# Antibody Fv edits against a DUF7668 domain

The target was a DUF7668 domain-containing protein from Gammaproteobacteria.

Target sequence: MKKPTIESSQEELIAFVRDWIDLCASGEAEYAFSFLDEPLDNSRSKWSLEDFEMVRFDHFGDNQLPVITSPLTVTGVLRNDIFEYDNGSGWGVEYDLPLNGVVSDFTLLFDFLKHGEDLRVILDDCHVM

Starting heavy and light chains, each numbered sequentially: VH: QVQLVQSGAEVKKPGASVKVSCKASGYTLTIKLLHWVRQAPGQRLEWMGWINPSSGNTKYSQKFQGRVTITRDTSASTAYMELSSLRSEDTAVYYCAGDDPSLLDYLALAYWGQGTLVTVSS VL: DIQMTQSPSTLSASVGDRVTITCRASQSIYSELAWYQQKPGKAPKLLIYDASKLASGVPSRFSGSGSGTEFTLTISSLQPDDFATYYCQQDYLPPATFGQGTKVEIK

Co-folded model of the target and the binder:
């Protein structure tokens, strides 16, 4: 997997999020997290792998952590969307998180923010839509 | 320029442990993942694991899970690989290797240490 | 794990020859393949990343091509410095896996 750049197309940014989720589904979440940058907002800290697990565990409350399923193998309509921020700072990608073999109501929000010549990749949120 | 300098050769008996160091210079936050790769005589390169120097997160090859521990000391810009319960088949040259973040690919190994020969004999 | 298979295992060639080494992945790795050169007693050296991109300082006689499961490293005109062992490596998914190597020997 390759980190996106300022030159990446919107379709490539969506594909990056899909592939990032696929890494998590294949037991490679630590590698997936190596692509994440520190948020520039000093009121927030970077998501840890533990944070990512806990938000799913807390929501489902079924005494088991729901298993992330690859977007490449799940059946059903996977919703995703990309939007450009009005201030020109970059793009946001929303992508449904498949869990336990099915499309779930959890959604990831990734920010792709310009910083000089580079593109910073930030996991901004994971929430129920 | 990233340079990786490893500790010297070691001779160990079966059942012992070895800890190899890898000091980075030119360095600081240019490497996203620091890898350990070994090569037994006449064999292919074999990936052992990596550490993210920034987070301390590690990943180990399933083959070495339970025997390998990778750590870092950020103040010394040094990583360590410890392999326990050594056997004769662990005789190999052990390399540390790092990515070049400008290539956007953290599994491509742009920088290599000089290697550390570990010999395991009775 | 993604299995990497190189051919040939050994290749005899003369200075000036065009040399081609192939690498096959057990599943699609798109373009995420690296090539390394290793000389006896030395660490490997990155030659090619992303299937076809030359690493810094690598002579232009080296080139890489391919995508999906089939990849090639080509040396357009073999030089004395090129007698070495060459490894492919998939860098698509952990664990990073290497081919068994191709030794290029003087004929």
């Amino acid at each position: 997997m390759k980190k996106p750049t300022i030159e990446s197309s919107q379709e490539e940014l969506i594909a990056f999020v899909r592939d990032w989720i696929d890494l998590c589904a294949s037991g490679e979440a630590e590698y997936a997290f190596s692509f994440l940058d520190e948020p520039l907002d000093n009121s927030r800290s970077k998501w840890s792998l533990e944070d990512f697990e806990m938000v799913r565990f807390d929501h489902f409350g079924d005494n088991q952590l729901p298993v992330i399923t690859s977007p490449l193998t799940v059946t059903g309509v996977l919703r995703n969307d990309i939007f450009e921020y009005d201030n020109g700072s970059g793009w946001g990608v929303e992508y449904d998180l498949p869990l336990n073999g099915v499309v779930s109501d959890f959604t990831l929000l990734f920010d792709f923010l310009k910083h000089g010549e580079d593109l910073r990749v930030i996991l901004d949120d994971c929430h129920v839509m | 320029q990233v340079q990786l300098v490893q500790s010297g050769a070691e001779v160990k008996k079966p059942g012992a442990s070895v800890k190899v160091s890898c000091k980075a210079s030119g360095y600081t936050l240019t490497i996203k993942l620091l890898h350990w790769v070994r090569q037994a005589p006449g064999q292919r390169l074999e990936w052992m694991g990596w550490i993210n120097p920034s987070s301390g997160n590690t990943k180990y090859s399933q083959k070495f899970q339970g025997r390998v521990t990778i750590t870092r000391d950020t103040s010394a810009s040094t990583a360590y690989m410890e392999l326990s319960s050594l056997r004769s088949e662990d005789t190999a040259v052990y390399y540390c290797a790092g990515d070049d973040p400008s290539l956007l690919d953290y599994l491509a190994l742009a920088y290599w240490g000089q290697g550390t020969l570990v010999t395991v004999s009775s | 794990d993604i299995q990497m298979t190189q051919s040939p295992s050994t290749l005899s060639a003369s200075v000036g020859d065009r040399v081609t080494i192939t690498c096959r992945a057990s599943q699609s790795i798109y373009s995420e393949l690296a090539w390394y050169q290793q000389k006896p007693g030395k660490a490997p050296k990155l030659l090619i990343y992303d299937a076809s991109k030359l690493a810094s300082g690598v002579p232009s006689r080296f080139s890489g091509s391919g995508s999906g499961t089939e990849f090639t490293l080509t040396i357009s005109s073999l030089q004395p410095d090129d007698f070495a062992t060459y490894y492919c490596q998939q860098d698509y998914l952990p664990p990073a896996t290497f081919g068994q190597g191709t030794k290029v020997e003087i004929k």

All structures and outcomes here were computed, not measured.

## Heavy S54E + light A96P

Following heavy S54E + light A96P, predicted binding was enhanced, and this candidate became the current lead. Heavy S54 had made no consistent contact, whereas the longer, acidic glutamate formed a salt bridge with target K46, despite lying near target E38. Light position 96 had no stable contact before or after. The bridge was a plausible source of the gain, although neither edit was tested alone.

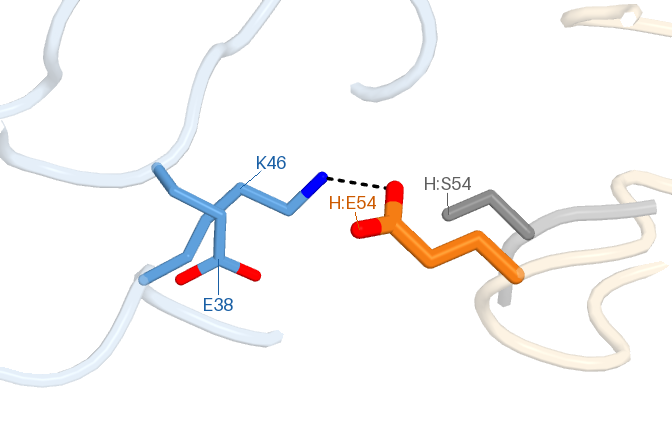
Heavy S54E with target E38 and K46, showing the old side chain in gray, the new in orange and target residues in blue. Each close-up shows one of several predicted models, with close polar atoms joined by dashes; the text goes by what most predictions agree on, which may be fewer bonds.

## Heavy K32Q + heavy L104W

For heavy K32Q + heavy L104W, the prediction was essentially unchanged binding, and the current lead stayed. Glutamine exchanged the lysine's salt bridge to target D37 for contact with target Y31. Heavy L104 had rested against target K3 and T5, with a backbone hydrogen bond to K3. Tryptophan lost that bond and met target K3, P4, F16, F35 and V121. The binder adopted a different pose, in which new hydrophobic contacts may have offset the losses.

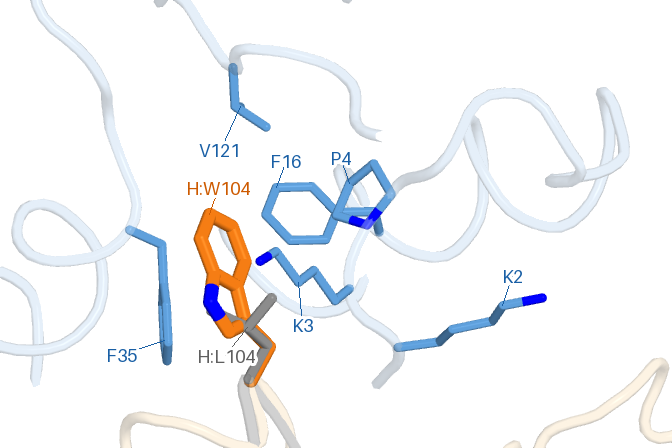
Heavy L104W with target K3, P4, F16, F35 and V121, the old binder overlaid on the new pose.

## Heavy N57F + heavy L104D

The heavy N57F + heavy L104D candidate was predicted to lose much of its affinity and was dropped. Heavy N57 had only grazed target L49, while phenylalanine lay against target E30. Aspartate kept the backbone bond to target K3 but lost the packing against K3 and T5, perhaps because it offered little nonpolar surface. Elsewhere, heavy K32, L33 and W50 lost their contacts with target D37, S34 and E30, respectively.

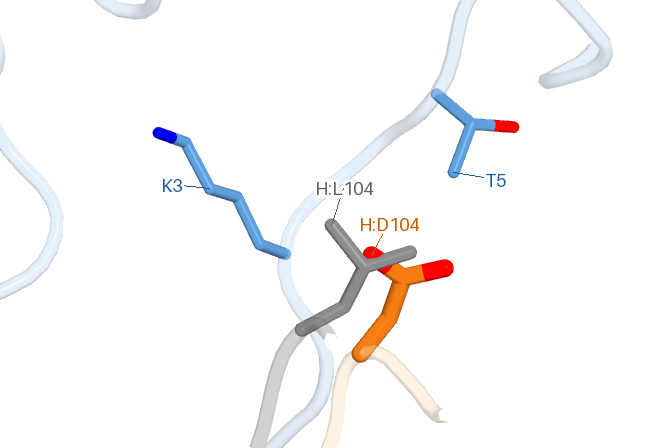
Heavy L104D with target K3 and T5.

## Heavy L107P + light D91E

With heavy L107P + light D91E installed, the Fv was modelled as a far inferior binder and was set aside. Heavy L107 had leaned on target Y31, and light D91 had brushed target M1 and Y31. No reliable pose emerged, so the new contacts were unknown. Proline may have distorted the heavy CDR3 loop by restricting its backbone.

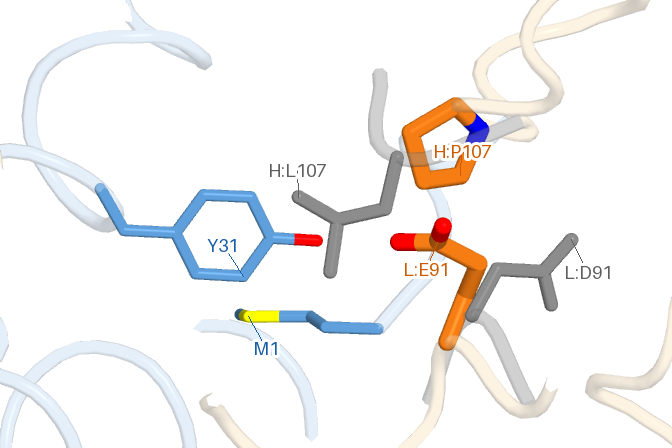
Heavy L107P + light D91E overlaid on the earlier pose, with target M1 and Y31.

## Heavy W50L + heavy L104Y

The affinity of heavy W50L + heavy L104Y was estimated to be far below that of the current lead, which was retained. Heavy W50 had covered target E30 and Y31, and heavy L104 had engaged target K3 and T5. The candidate could not be placed with confidence. Loss of the broad tryptophan ring was one possible cause, inseparable from the tyrosine edit.

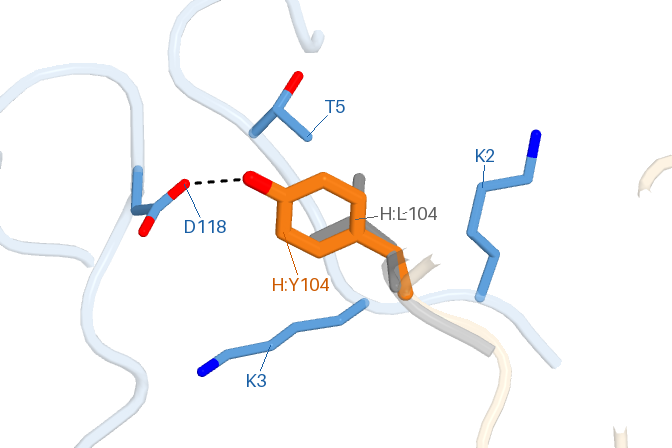
Heavy L104Y with target K2, K3, T5 and D118.

## Heavy N52H + heavy Y106N

With heavy N52H + heavy Y106N in place, computed binding was much weaker, and neither edit was kept. Heavy N52 had made marginal contact with target S34, while heavy Y106 had packed against target S34 and F35. The new arrangement was uncertain, but a small, polar asparagine would plausibly be a poor partner for that phenylalanine.

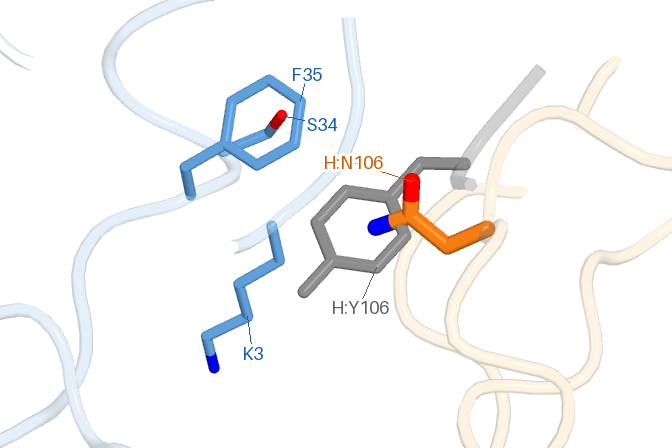
Heavy Y106N overlaid on the earlier pose, with target K3, S34 and F35.

## Heavy L104I + heavy L107D

Following heavy L104I + heavy L107D, predicted binding was sharply reduced, and the current lead stood. No dependable model showed what replaced the leucines' contacts with target K3, T5 and Y31. Burying aspartate's charge beside target Y31 may have been costly, and isoleucine's branching near the backbone may also have mattered.

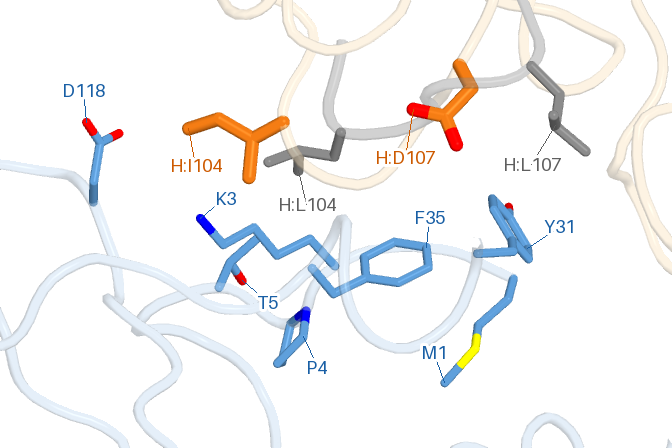
Heavy L104I + heavy L107D overlaid on the earlier pose, with target residues including K3, T5 and Y31.

## Heavy K32R + light E32Q

For heavy K32R + light E32Q, the prediction was enhanced binding, and both edits entered the current lead. Arginine kept the salt bridge to target D37 and added a hydrogen bond to the target S34 backbone, although it sat near the positive target K3. Light Q32 reproduced the glutamate's contacts with target M1 and K2, including a hydrogen bond to the M1 backbone. Arginine's extra hydrogen-bond donors offered a possible explanation, though its effect was not isolated.

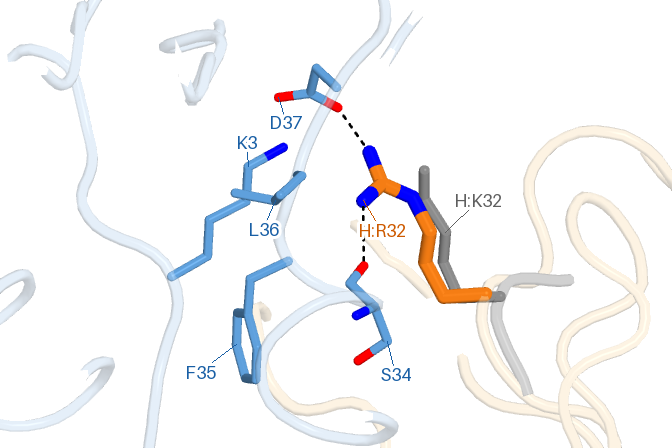
Heavy K32R with target K3, S34, F35, L36 and D37.

## Heavy L104D + heavy L107Y

The heavy L104D + heavy L107Y candidate was expected to lose substantial affinity and was discarded. It replaced the leucines that met target K3, T5 and Y31, and yielded no trustworthy pose. Aspartate may again have given up packing, while tyrosine may have been too bulky beside target Y31.

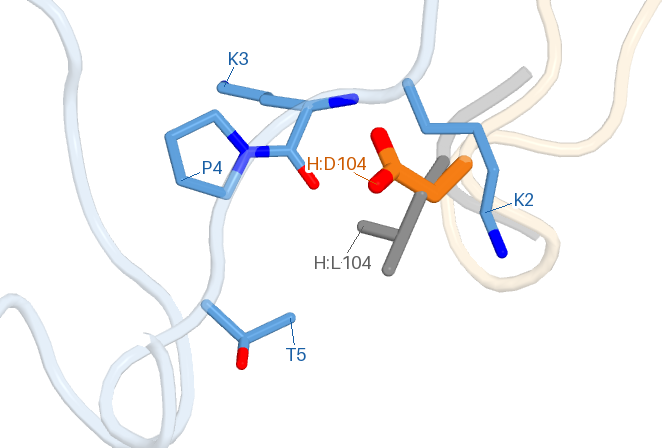
Heavy L104D overlaid on the earlier pose, with target K2, K3, P4 and T5.

## Heavy Y106L + light S31D

With heavy Y106L + light S31D installed, the Fv was modelled as a superior binder and became the current lead. Leucine preserved the tyrosine's contacts with target S34 and F35 and also reached target Y31. Heavy R32 gained hydrogen bonds to the backbone of target F35 and L36, and heavy N52 bonded to target S34. The smaller side chain may have allowed a closer fit against the target helix. Light position 31 had no persistent contact in either form, but a contribution from its new charge could not be excluded.

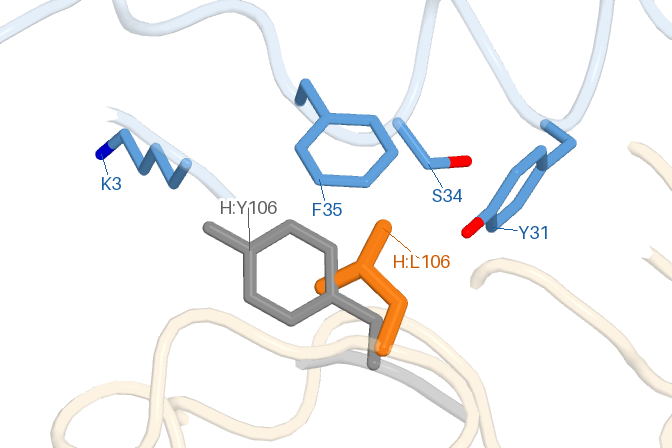
Heavy Y106L with target K3, Y31, S34 and F35.

## Heavy L104V + heavy L107G

The affinity of heavy L104V + heavy L107G was estimated to be much lower than that of the current lead, so neither edit advanced. Both shortened side chains that had met target K3, T5 or Y31, and the pose was unresolved. Lost nonpolar surface and a more flexible loop were plausible causes.

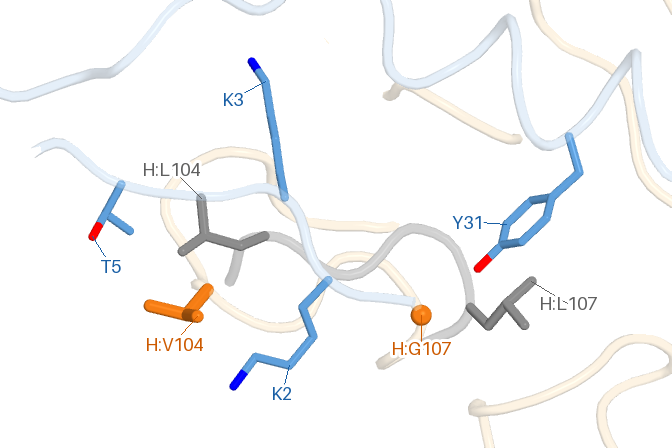
Heavy L104V + heavy L107G overlaid on the earlier pose, with target K2, K3, T5 and Y31.

## Heavy L104M + light D50L

With heavy L104M + light D50L in place, computed binding was far weaker, and the current lead remained. Methionine preserved the leucine's contacts with target K3 and T5. Light L50 still touched target K2 but, being uncharged, lost the aspartate's salt bridge. That loss seemed the likeliest cause, apparently outweighing a new hydrogen bond from heavy N57 to target E30 and the separation of light K53 from the like-charged target K2.

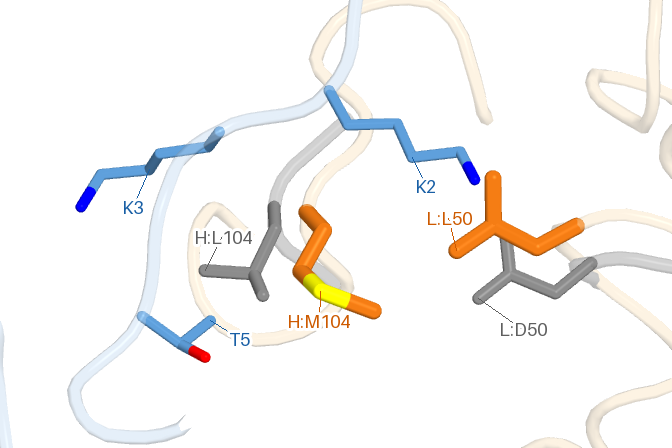
Heavy L104M + light D50L with target K2, K3 and T5.

## Heavy L33I + heavy N52I

Following heavy L33I + heavy N52I, predicted binding was greatly reduced, and the candidate was dropped. Heavy I33 retained the contacts with target Y31 and S34. Heavy I52, lacking a polar side chain, lost the hydrogen bond to target S34 and lay against target E30 instead. Light D31 gained a salt bridge to target K2. The missing hydrogen bond may have mattered, but the contacts did not fully explain so large a decline.

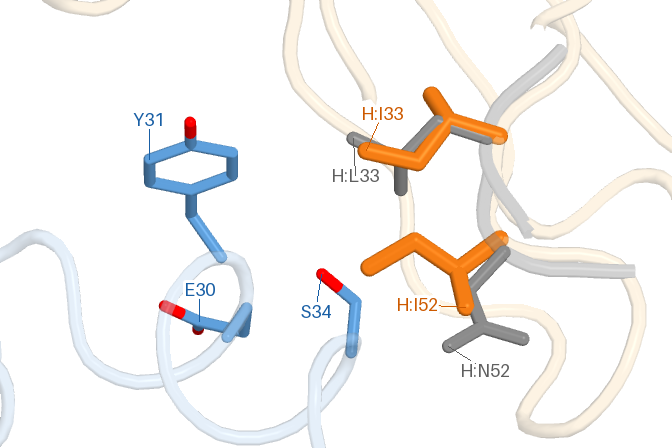
Heavy L33I + heavy N52I with target E30, Y31 and S34.

## Heavy R32M + heavy N52Y

For heavy R32M + heavy N52Y, the prediction was strongly reduced binding, leaving the current lead unchanged. Methionine made no lasting contact, forfeiting arginine's bridge to target D37 and its bonds to the target backbone. Tyrosine touched target S34 without the asparagine's hydrogen bond, and heavy L33 disengaged from target Y31 and S34. These losses probably outweighed new contacts from light D91 to target M1 and light L93 to target L23.

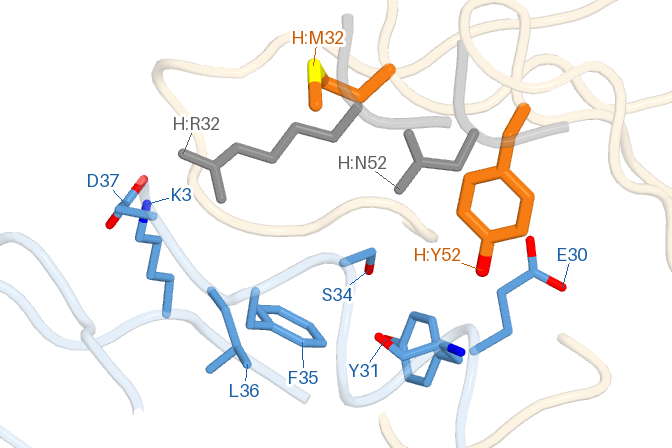
Heavy R32M + heavy N52Y with target residues including Y31, S34, F35, L36 and D37.

## Heavy L104R + heavy L106Y

The heavy L104R + heavy L106Y candidate was predicted to roughly match the current lead's affinity and did not replace it. Arginine kept the contacts with target K3 and T5, perhaps through its aliphatic stem. The restored tyrosine met target S34 and F35 but not Y31, and the hydrogen bonds from heavy R32 to target F35 and heavy N52 to target S34 disappeared. Changes at target K2, which gained a salt bridge with light D31 and was no longer near light K53, may have compensated.

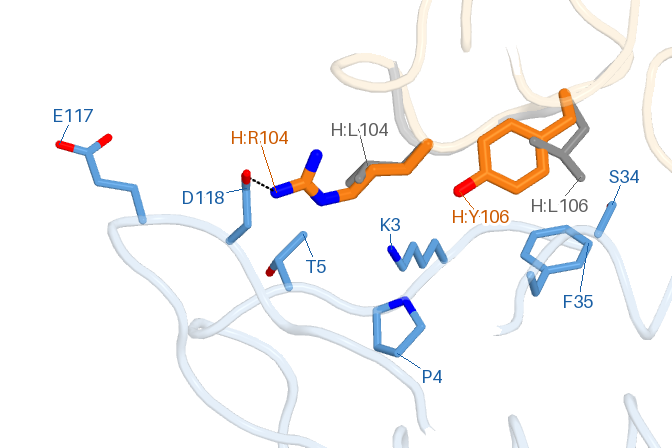
Heavy L104R + heavy L106Y with target residues including K3, T5, S34 and F35.

## Final design and target preferences

The best design carried heavy K32R + S54E + Y106L and light S31D + E32Q + A96P. It was predicted to bind far better than the starting Fv, with a confidently modelled interface.

Final sequences: VH: QVQLVQSGAEVKKPGASVKVSCKASGYTLTIRLLHWVRQAPGQRLEWMGWINPESGNTKYSQKFQGRVTITRDTSASTAYMELSSLRSEDTAVYYCAGDDPSLLDLLALAYWGQGTLVTVSS VL: DIQMTQSPSTLSASVGDRVTITCRASQSIYDQLAWYQQKPGKAPKLLIYDASKLASGVPSRFSGSGSGTEFTLTISSLQPDDFATYYCQQDYLPPPTFGQGTKVEIK

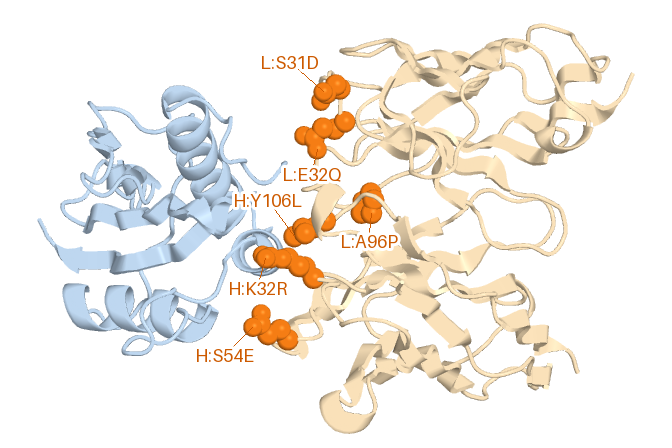
The final complex, with the target in pale blue, the binder in pale orange and side chains that differ from the start as orange spheres.

The predictions favored hydrophobic coverage of the target helix around Y31, S34 and F35, supplied by heavy L33, W50, L106 and L107. Around this patch, they favored arginine at heavy 32 for target D37 and the adjoining backbone, and a small hydrogen-bonding side chain at heavy 52 for target S34. Complementary charges paired heavy E54 with target K46, heavy K59 with target E28, and light D50 with target K2. Backbone bonds from heavy L104 and light Y92 held the target's N-terminal segment.

Because edits came in pairs, preferences at single positions remained inferences. Leucine suited heavy 104, although arginine and tryptophan appeared in candidates of similar predicted affinity. The predictions disfavored candidates that replaced heavy L107 or N52, shrank heavy W50, put aspartate at heavy 104 or asparagine at heavy 106, or exchanged heavy R32 or light D50 for a nonpolar residue.